Designing a nanobody against a Kazal-like domain

The surface covered by the binder was a strand near the target's C-terminus, the loop leading into it, and neighbouring helical side chains. The target was a Kazal-like domain-containing protein from a Marinimicrobia bacterium, possibly just one domain of it, and the binder was a 126-residue nanobody. All structures and binding effects here were computed, and none was measured.

Target sequence: MKRLCLISILLFVFACDDEDKKNCIDESKISDEQCIEIYDPVCGCDEKTYSNYCFAEKAGVTEWTKGKCN

Starting nanobody: DVQLVESGGGLVQAGGSLRVSCAASGRTDSLVIMGWFRQAPGKEREFVAAINLPGGSTYYADSVKGRFTISRDSAKNTVYLQMNSLKPEDTAVYYCAASERYSFWRIMKEEGYSYWGQGTQVTVSS

Predicted complex (target, then binder):
């Protein structure tokens, strides 16, 4: 536990790097590329369901798992 | 859970080639990335290569680009590492790794991977 933030006065196990969660979308990765339209959903780190991995990446999403979000 | 089993390691002369394999079993349907790391004696484990399973995108450490190729046989849940133009410094235990979470920032880091194999020894003689 190398970094403690102001928020950590209320939370013991908490990374000062909450900015990494705010950077779920990397705007430099947003593109207009055309994705194949196969439904194979993924859940992005922004808690949105994308039709497949390509749509998540096209939106600049930097982390995702297979399956719809709940 | 997921089990990863490596095979194909061995002894090869410098300049030679070797192909190692990683078979995934168990709950493999949720895997989204698989890759290879290696650990030489006295060194930290380092990234070698990875493949994004849905789209087939590949990633390589600079030290292996142009010499190593990662590929996948989805019908067999198997990932391969073809190693050409081998050098003595490629001598290491090669570990297969996998994850159910894709993370662009952690593709080349151990933290990006949740499942690990036992490793296969590759020895490159001069």

Residues are numbered sequentially along each chain, not by an antibody scheme, and belong to the binder unless labelled as the target's. Initially, CDR3 lay along target Thr62 to Thr65, CDR1 reached target Lys66, and CDR2 sat by target Tyr53. Each mutant was built on, and compared with, the current lead, beginning with the starting nanobody.

1. The S30R and G55Y changes were predicted to hurt binding. In CDR1, Arg30 only grazed target Lys66, as serine had, while Tyr55 in CDR2 settled against target Tyr53. However, Asp29 lost its backbone hydrogen bond to target Lys66, and Pro54 left target Trp64. These losses may have outweighed the new aromatic contact.

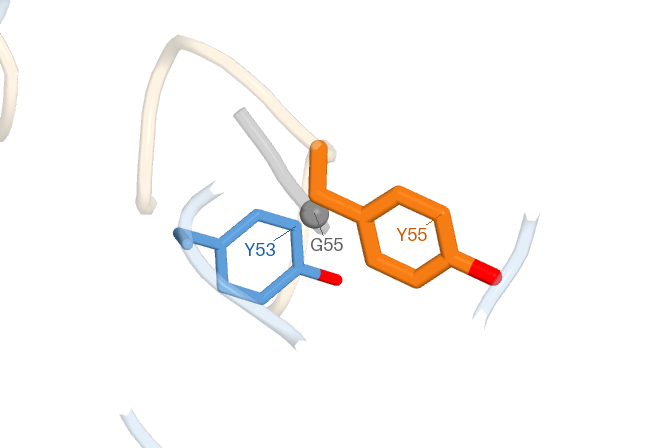
G55Y beside target Tyr53, with the old residue in gray, the new one in orange and the target in blue. Dashes in these pictures mark polar contacts in a single prediction; the text follows the consensus of the predictions, so the two can differ.

2. In silico, the R101S mutant's affinity declined sharply relative to the current lead. Arg101 in CDR3 had rested against target Thr65, whereas serine scarcely reached that residue or target Trp64. The shorter side chain probably left this part of the strand poorly covered.

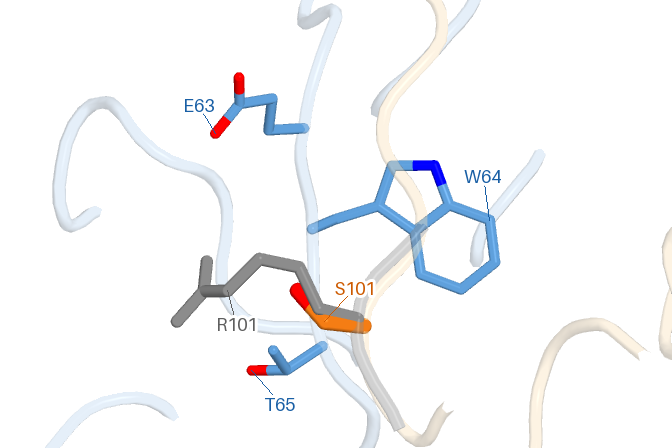
R101S with target Glu63, Trp64 and Thr65.

3. According to the prediction, V32E with W105R made the binder worse at holding the target. Glu32 in CDR1 added a hydrogen bond to target Trp64 and a salt bridge to target Lys66. Arg105 in CDR3 kept tryptophan's hydrogen bond to target Thr62, bonded to the backbone of target Asn23 and paired with target Asp26. Yet the same Asp29 and Pro54 contacts vanished as in mutant 1. Exposed salt bridges compete with water and may have repaid too little.

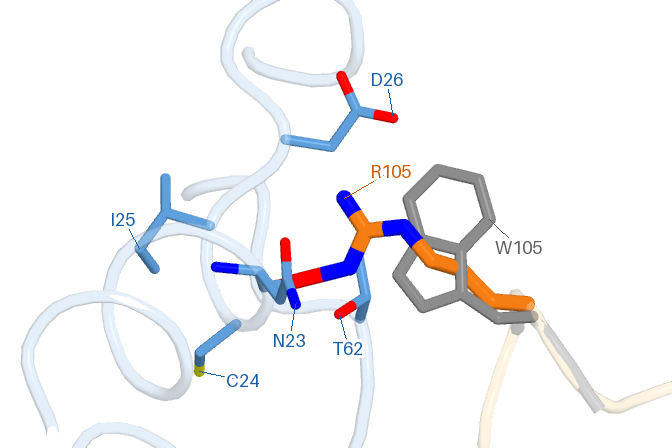
W105R with target Asn23, Asp26 and Thr62.

4. Under S30E, G55L and Y102T, predicted affinity fell steeply. The mutant could not be placed reliably on the target, so its contacts were unknown. Tyr102 in CDR3 had lain against target Trp64 and shared a backbone hydrogen bond with it. Losing that ring was a plausible cause, though the other changes could have contributed.

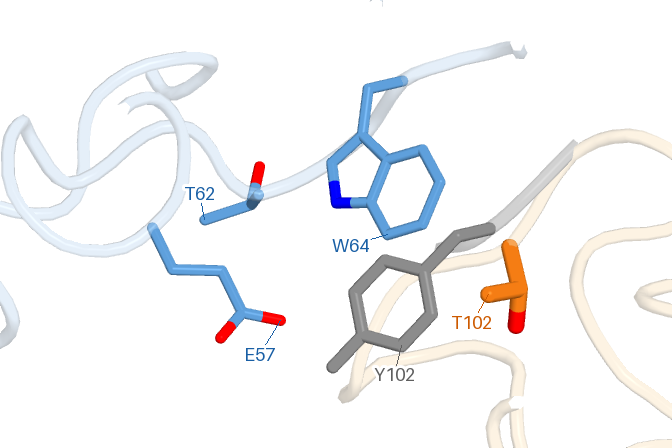
Y102T, laid onto the earlier design's pose, with target Glu57, Thr62 and Trp64.

5. Carrying Y102K and F104D, the binder formed a modelled interaction far weaker than the current lead's. Again, no trustworthy arrangement emerged. Both changes put charges in place of CDR3 rings: Tyr102 against target Trp64, and Phe104 against target Lys29 and Thr62. Their effects could not be separated.

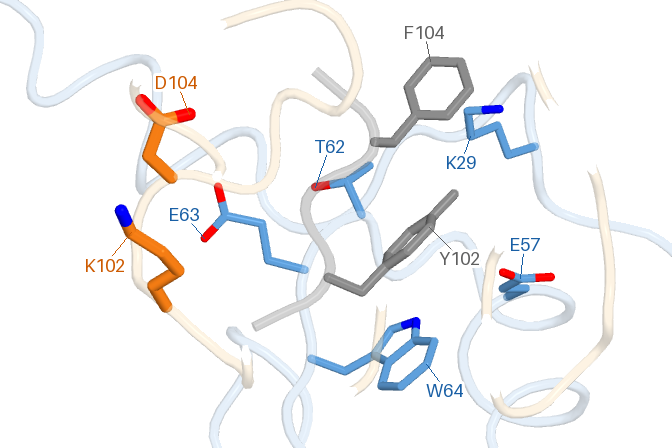
Y102K and F104D, laid onto the earlier design's pose, with target Lys29, Thr62 and Trp64.

6. The G55S mutant's predicted grip was tighter than before. Glycine had hardly met target Tyr53, but serine sat against it. A small side chain apparently added contact without disturbing its neighbours. This mutant became the current lead.

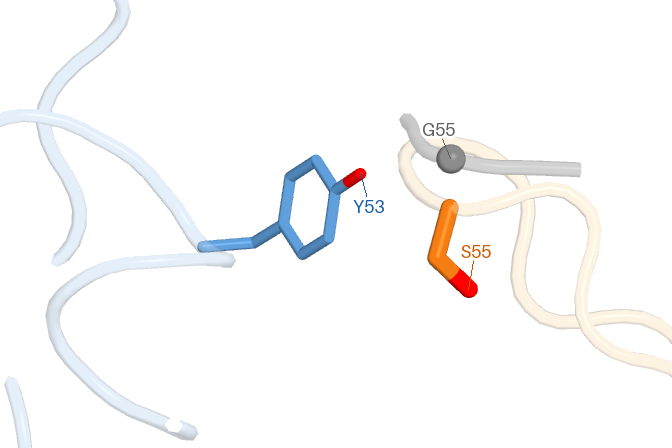
G55S beside target Tyr53.

7. The N52Q and R101S changes were expected to hurt binding. Asn52 in CDR2 had only brushed target Glu57 and Trp64, while the longer glutamine hydrogen-bonded to the former and leaned on the latter. Ser101 again gave up the close contact with target Thr65, which may have outweighed that gain.

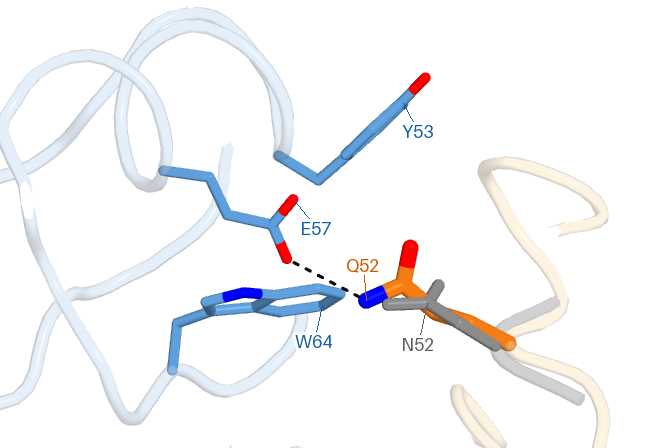
N52Q with target Tyr53, Glu57 and Trp64.

8. In silico, R101S alone lowered affinity relative to the current lead. Serine once more fell short of target Thr65, where arginine had fitted closely. This change could therefore account for the previous mutant's decline without any harm from Gln52.

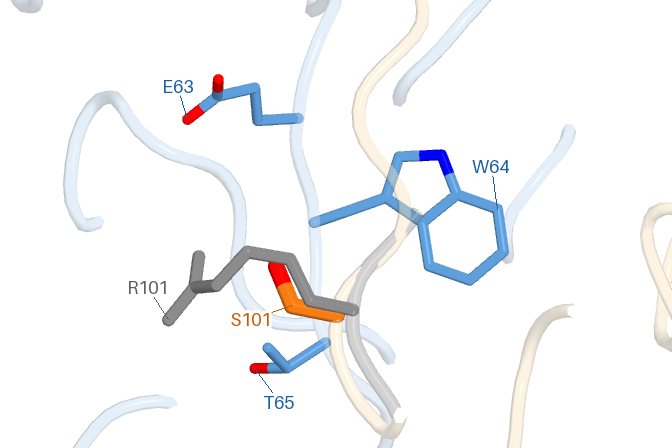
R101S near target Glu63, Trp64 and Thr65.

9. According to the prediction, V32F, N52Q and Y102H made the binder much worse at holding the target. Its placement was too uncertain to assign contacts. All three positions bordered target Trp64, so crowding by phenylalanine or poorer coverage by histidine might have been responsible.

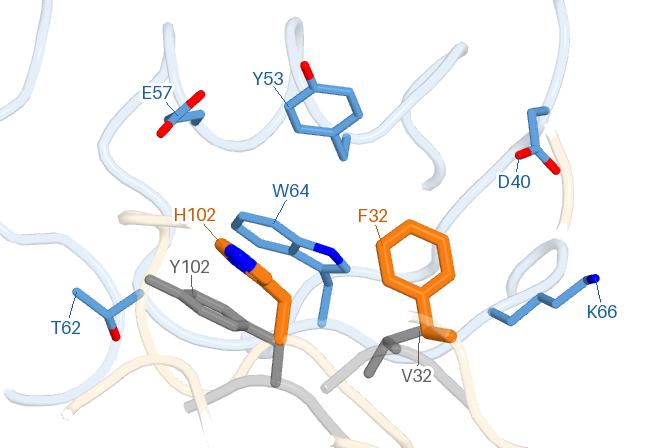
Y102H and V32F with target Tyr53, Glu57, Trp64 and Lys66.

10. Under F104P and W105G, computed affinity dropped sharply, and no dependable complex was found. Phe104 had shared a backbone hydrogen bond with target Thr62, and proline lacks the amide hydrogen for donating such bonds. Glycine removed the indole that had touched target Asn23, Asp26 and Thr62. Either change could have unseated CDR3.

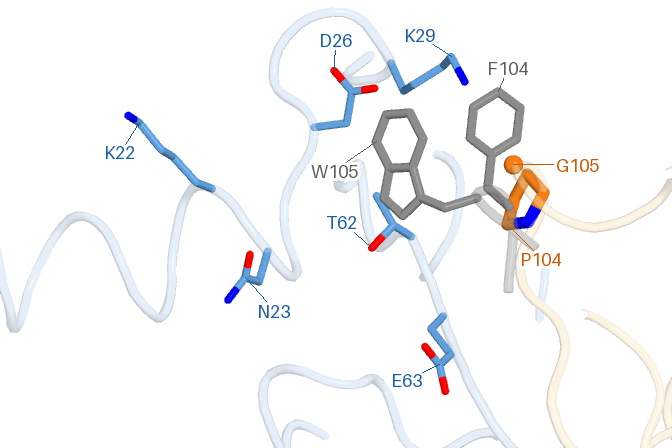
W105G and F104P with target Asn23, Asp26, Lys29 and Thr62.

11. Carrying P54L, E100N and S103H, the binder made a weaker predicted interaction than the current lead. Leu54 kept proline's contact with target Tyr53 but lost target Trp64. His103 touched target Glu63 without serine's hydrogen bond, and position 100 remained peripheral. Arg101 gained contact with target Glu63, but Val32 left target Lys66, and Trp105 lost its hold on target Asp26 and its hydrogen bond to target Thr62. The fit seemed to have loosened in several places.

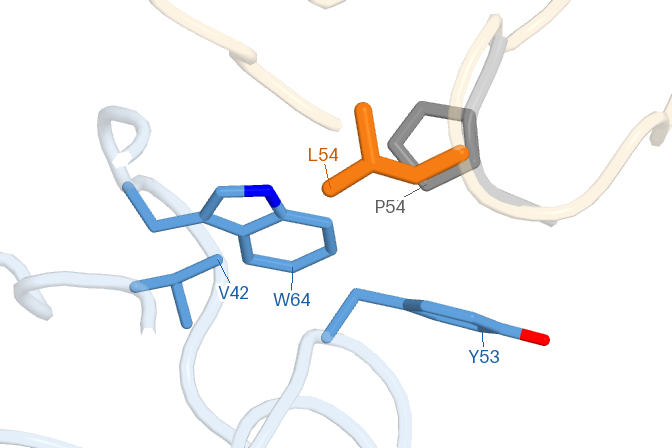
P54L with target Val42, Tyr53 and Trp64.

12. The F104W mutant's modelled grip was no tighter or looser than before. Tryptophan reproduced phenylalanine's contacts with target Lys29 and Thr62, including the backbone hydrogen bond. The larger ring seemed to add nothing and was not kept.

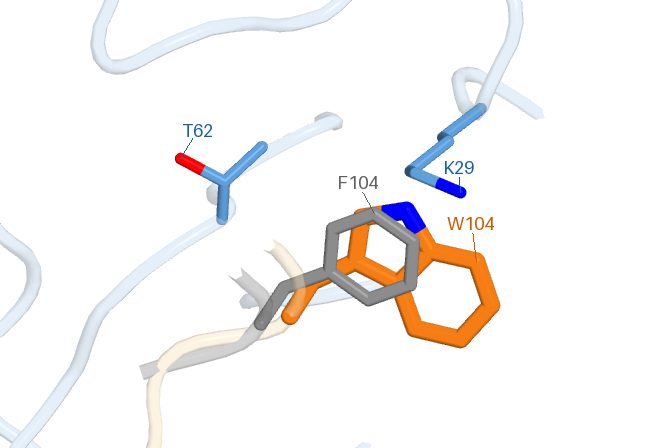
F104W with target Lys29 and Thr62.

13. The S55I, S103Y and F104E changes were predicted to hurt binding badly. No credible docking remained to inspect. Bulky residues had replaced the serines touching target Tyr53 and Glu63, and an acid had replaced the ring beside target Lys29. Crowding was possible, but no single change could be blamed.

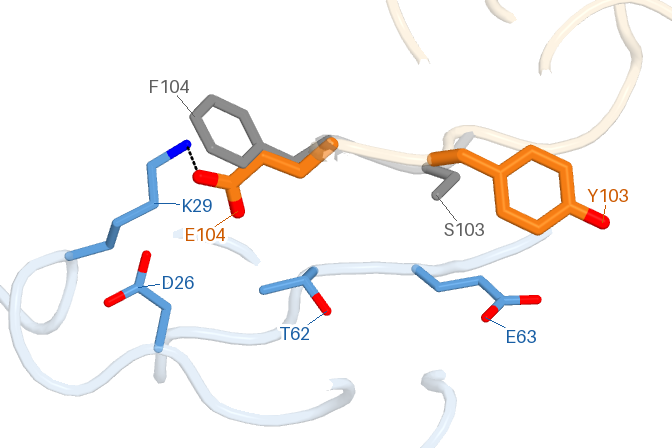
F104E and S103Y with target Asp26, Lys29, Thr62 and Glu63.

14. In silico, affinity improved over the current lead with N52Q and F104D. Gln52 again engaged target Glu57 and Trp64. Asp104 traded phenylalanine's nonpolar contact with target Lys29 for a salt bridge and kept the backbone bond to target Thr62, although it lay near the like-charged target Asp26. Arg101 gained contact with target Glu63, while Trp105 lost its contact with target Asp26 and its hydrogen bond to target Thr62. The pair was carried forward, and its tolerance of aspartate cast suspicion on Y102K in mutant 5.

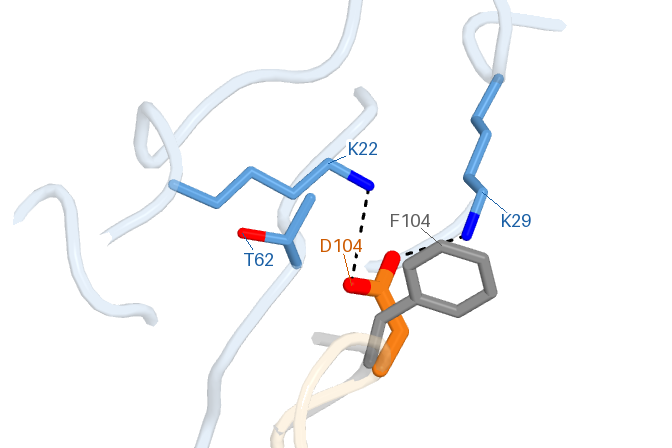
F104D with target Lys22, Lys29 and Thr62.

15. According to the prediction, R101S made this new lead much worse at holding the target. Arg101 had touched target Glu63 and Thr65 and formed a salt bridge with the glutamate. Serine offered a hydrogen bond to target Thr65, and Glu100 gained a backbone bond to target Lys66, but these apparently did not compensate.

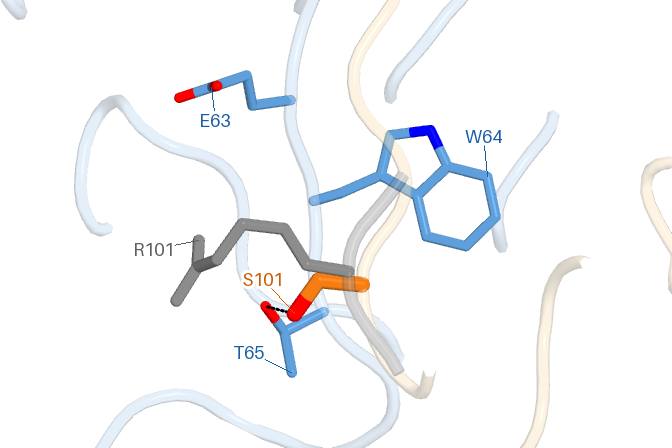
R101S alongside target Glu63, Trp64 and Thr65.

16. Under V32A, R101S and R106K, predicted affinity went up. Ala32 kept valine's contact with target Trp64 but released target Lys66, which formed backbone hydrogen bonds with Leu31 and Glu100. Ser101 now both hydrogen-bonded to target Thr65 and nestled against it. Lys106, like the arginine in the current lead, only skimmed target Glu63, and Asp104 no longer sat close to target Asp26. Perhaps the smaller alanine let the loops approach closely enough for serine to fit, though Lys106 may also have mattered. All three changes were kept.

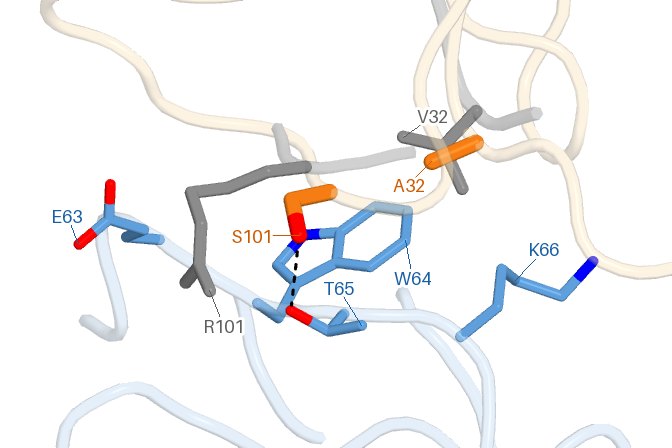
R101S and V32A with target Glu63, Trp64, Thr65 and Lys66.

Mutant 16 was the best design overall, with a confidently modelled interface and predicted binding far better than the start's. It carried V32A, N52Q, G55S, R101S, F104D and R106K.

Final nanobody: DVQLVESGGGLVQAGGSLRVSCAASGRTDSLAIMGWFRQAPGKEREFVAAIQLPSGSTYYADSVKGRFTISRDSAKNTVYLQMNSLKPEDTAVYYCAASESYSDWKIMKEEGYSYWGQGTQVTVSS

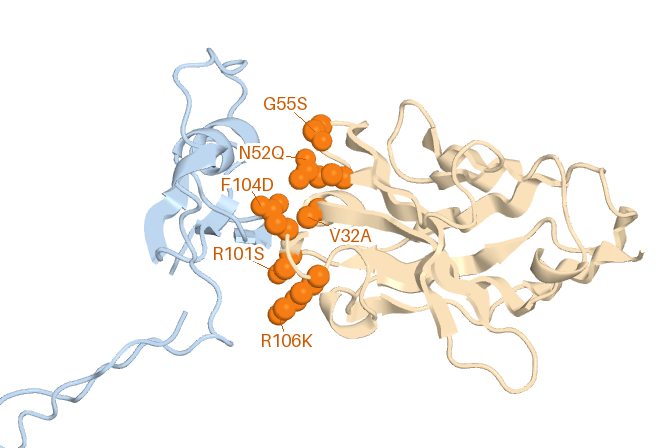
The final complex, with the target in pale blue, the binder in pale orange and side chains that differ from the start as orange spheres.

The predictions favored a binder that followed the target's strand through backbone hydrogen bonds, from positions 104, 102 and 100 to target Thr62, Trp64 and Lys66, with CDR1 also holding that lysine. Target Trp64 was the hub, surrounded by a small nonpolar residue at 32, glutamine at 52, proline at 54 and tyrosine at 102. Serines suited position 55 against target Tyr53 and position 103 against target Glu63. Position 104 accepted a ring or, alongside Gln52, an aspartate facing target Lys29, while tryptophan at 105 covered target Thr62.

The predictions argued against shortening Arg101 on its own, since serine was favored only together with Ala32 and Lys106. They also discouraged replacing Tyr102 or Trp105, adding bulk at 55 or 103, and putting proline at 104, although those changes were only tested in combinations. New salt bridges were not enough when existing contacts with target Trp64 and Lys66 were lost.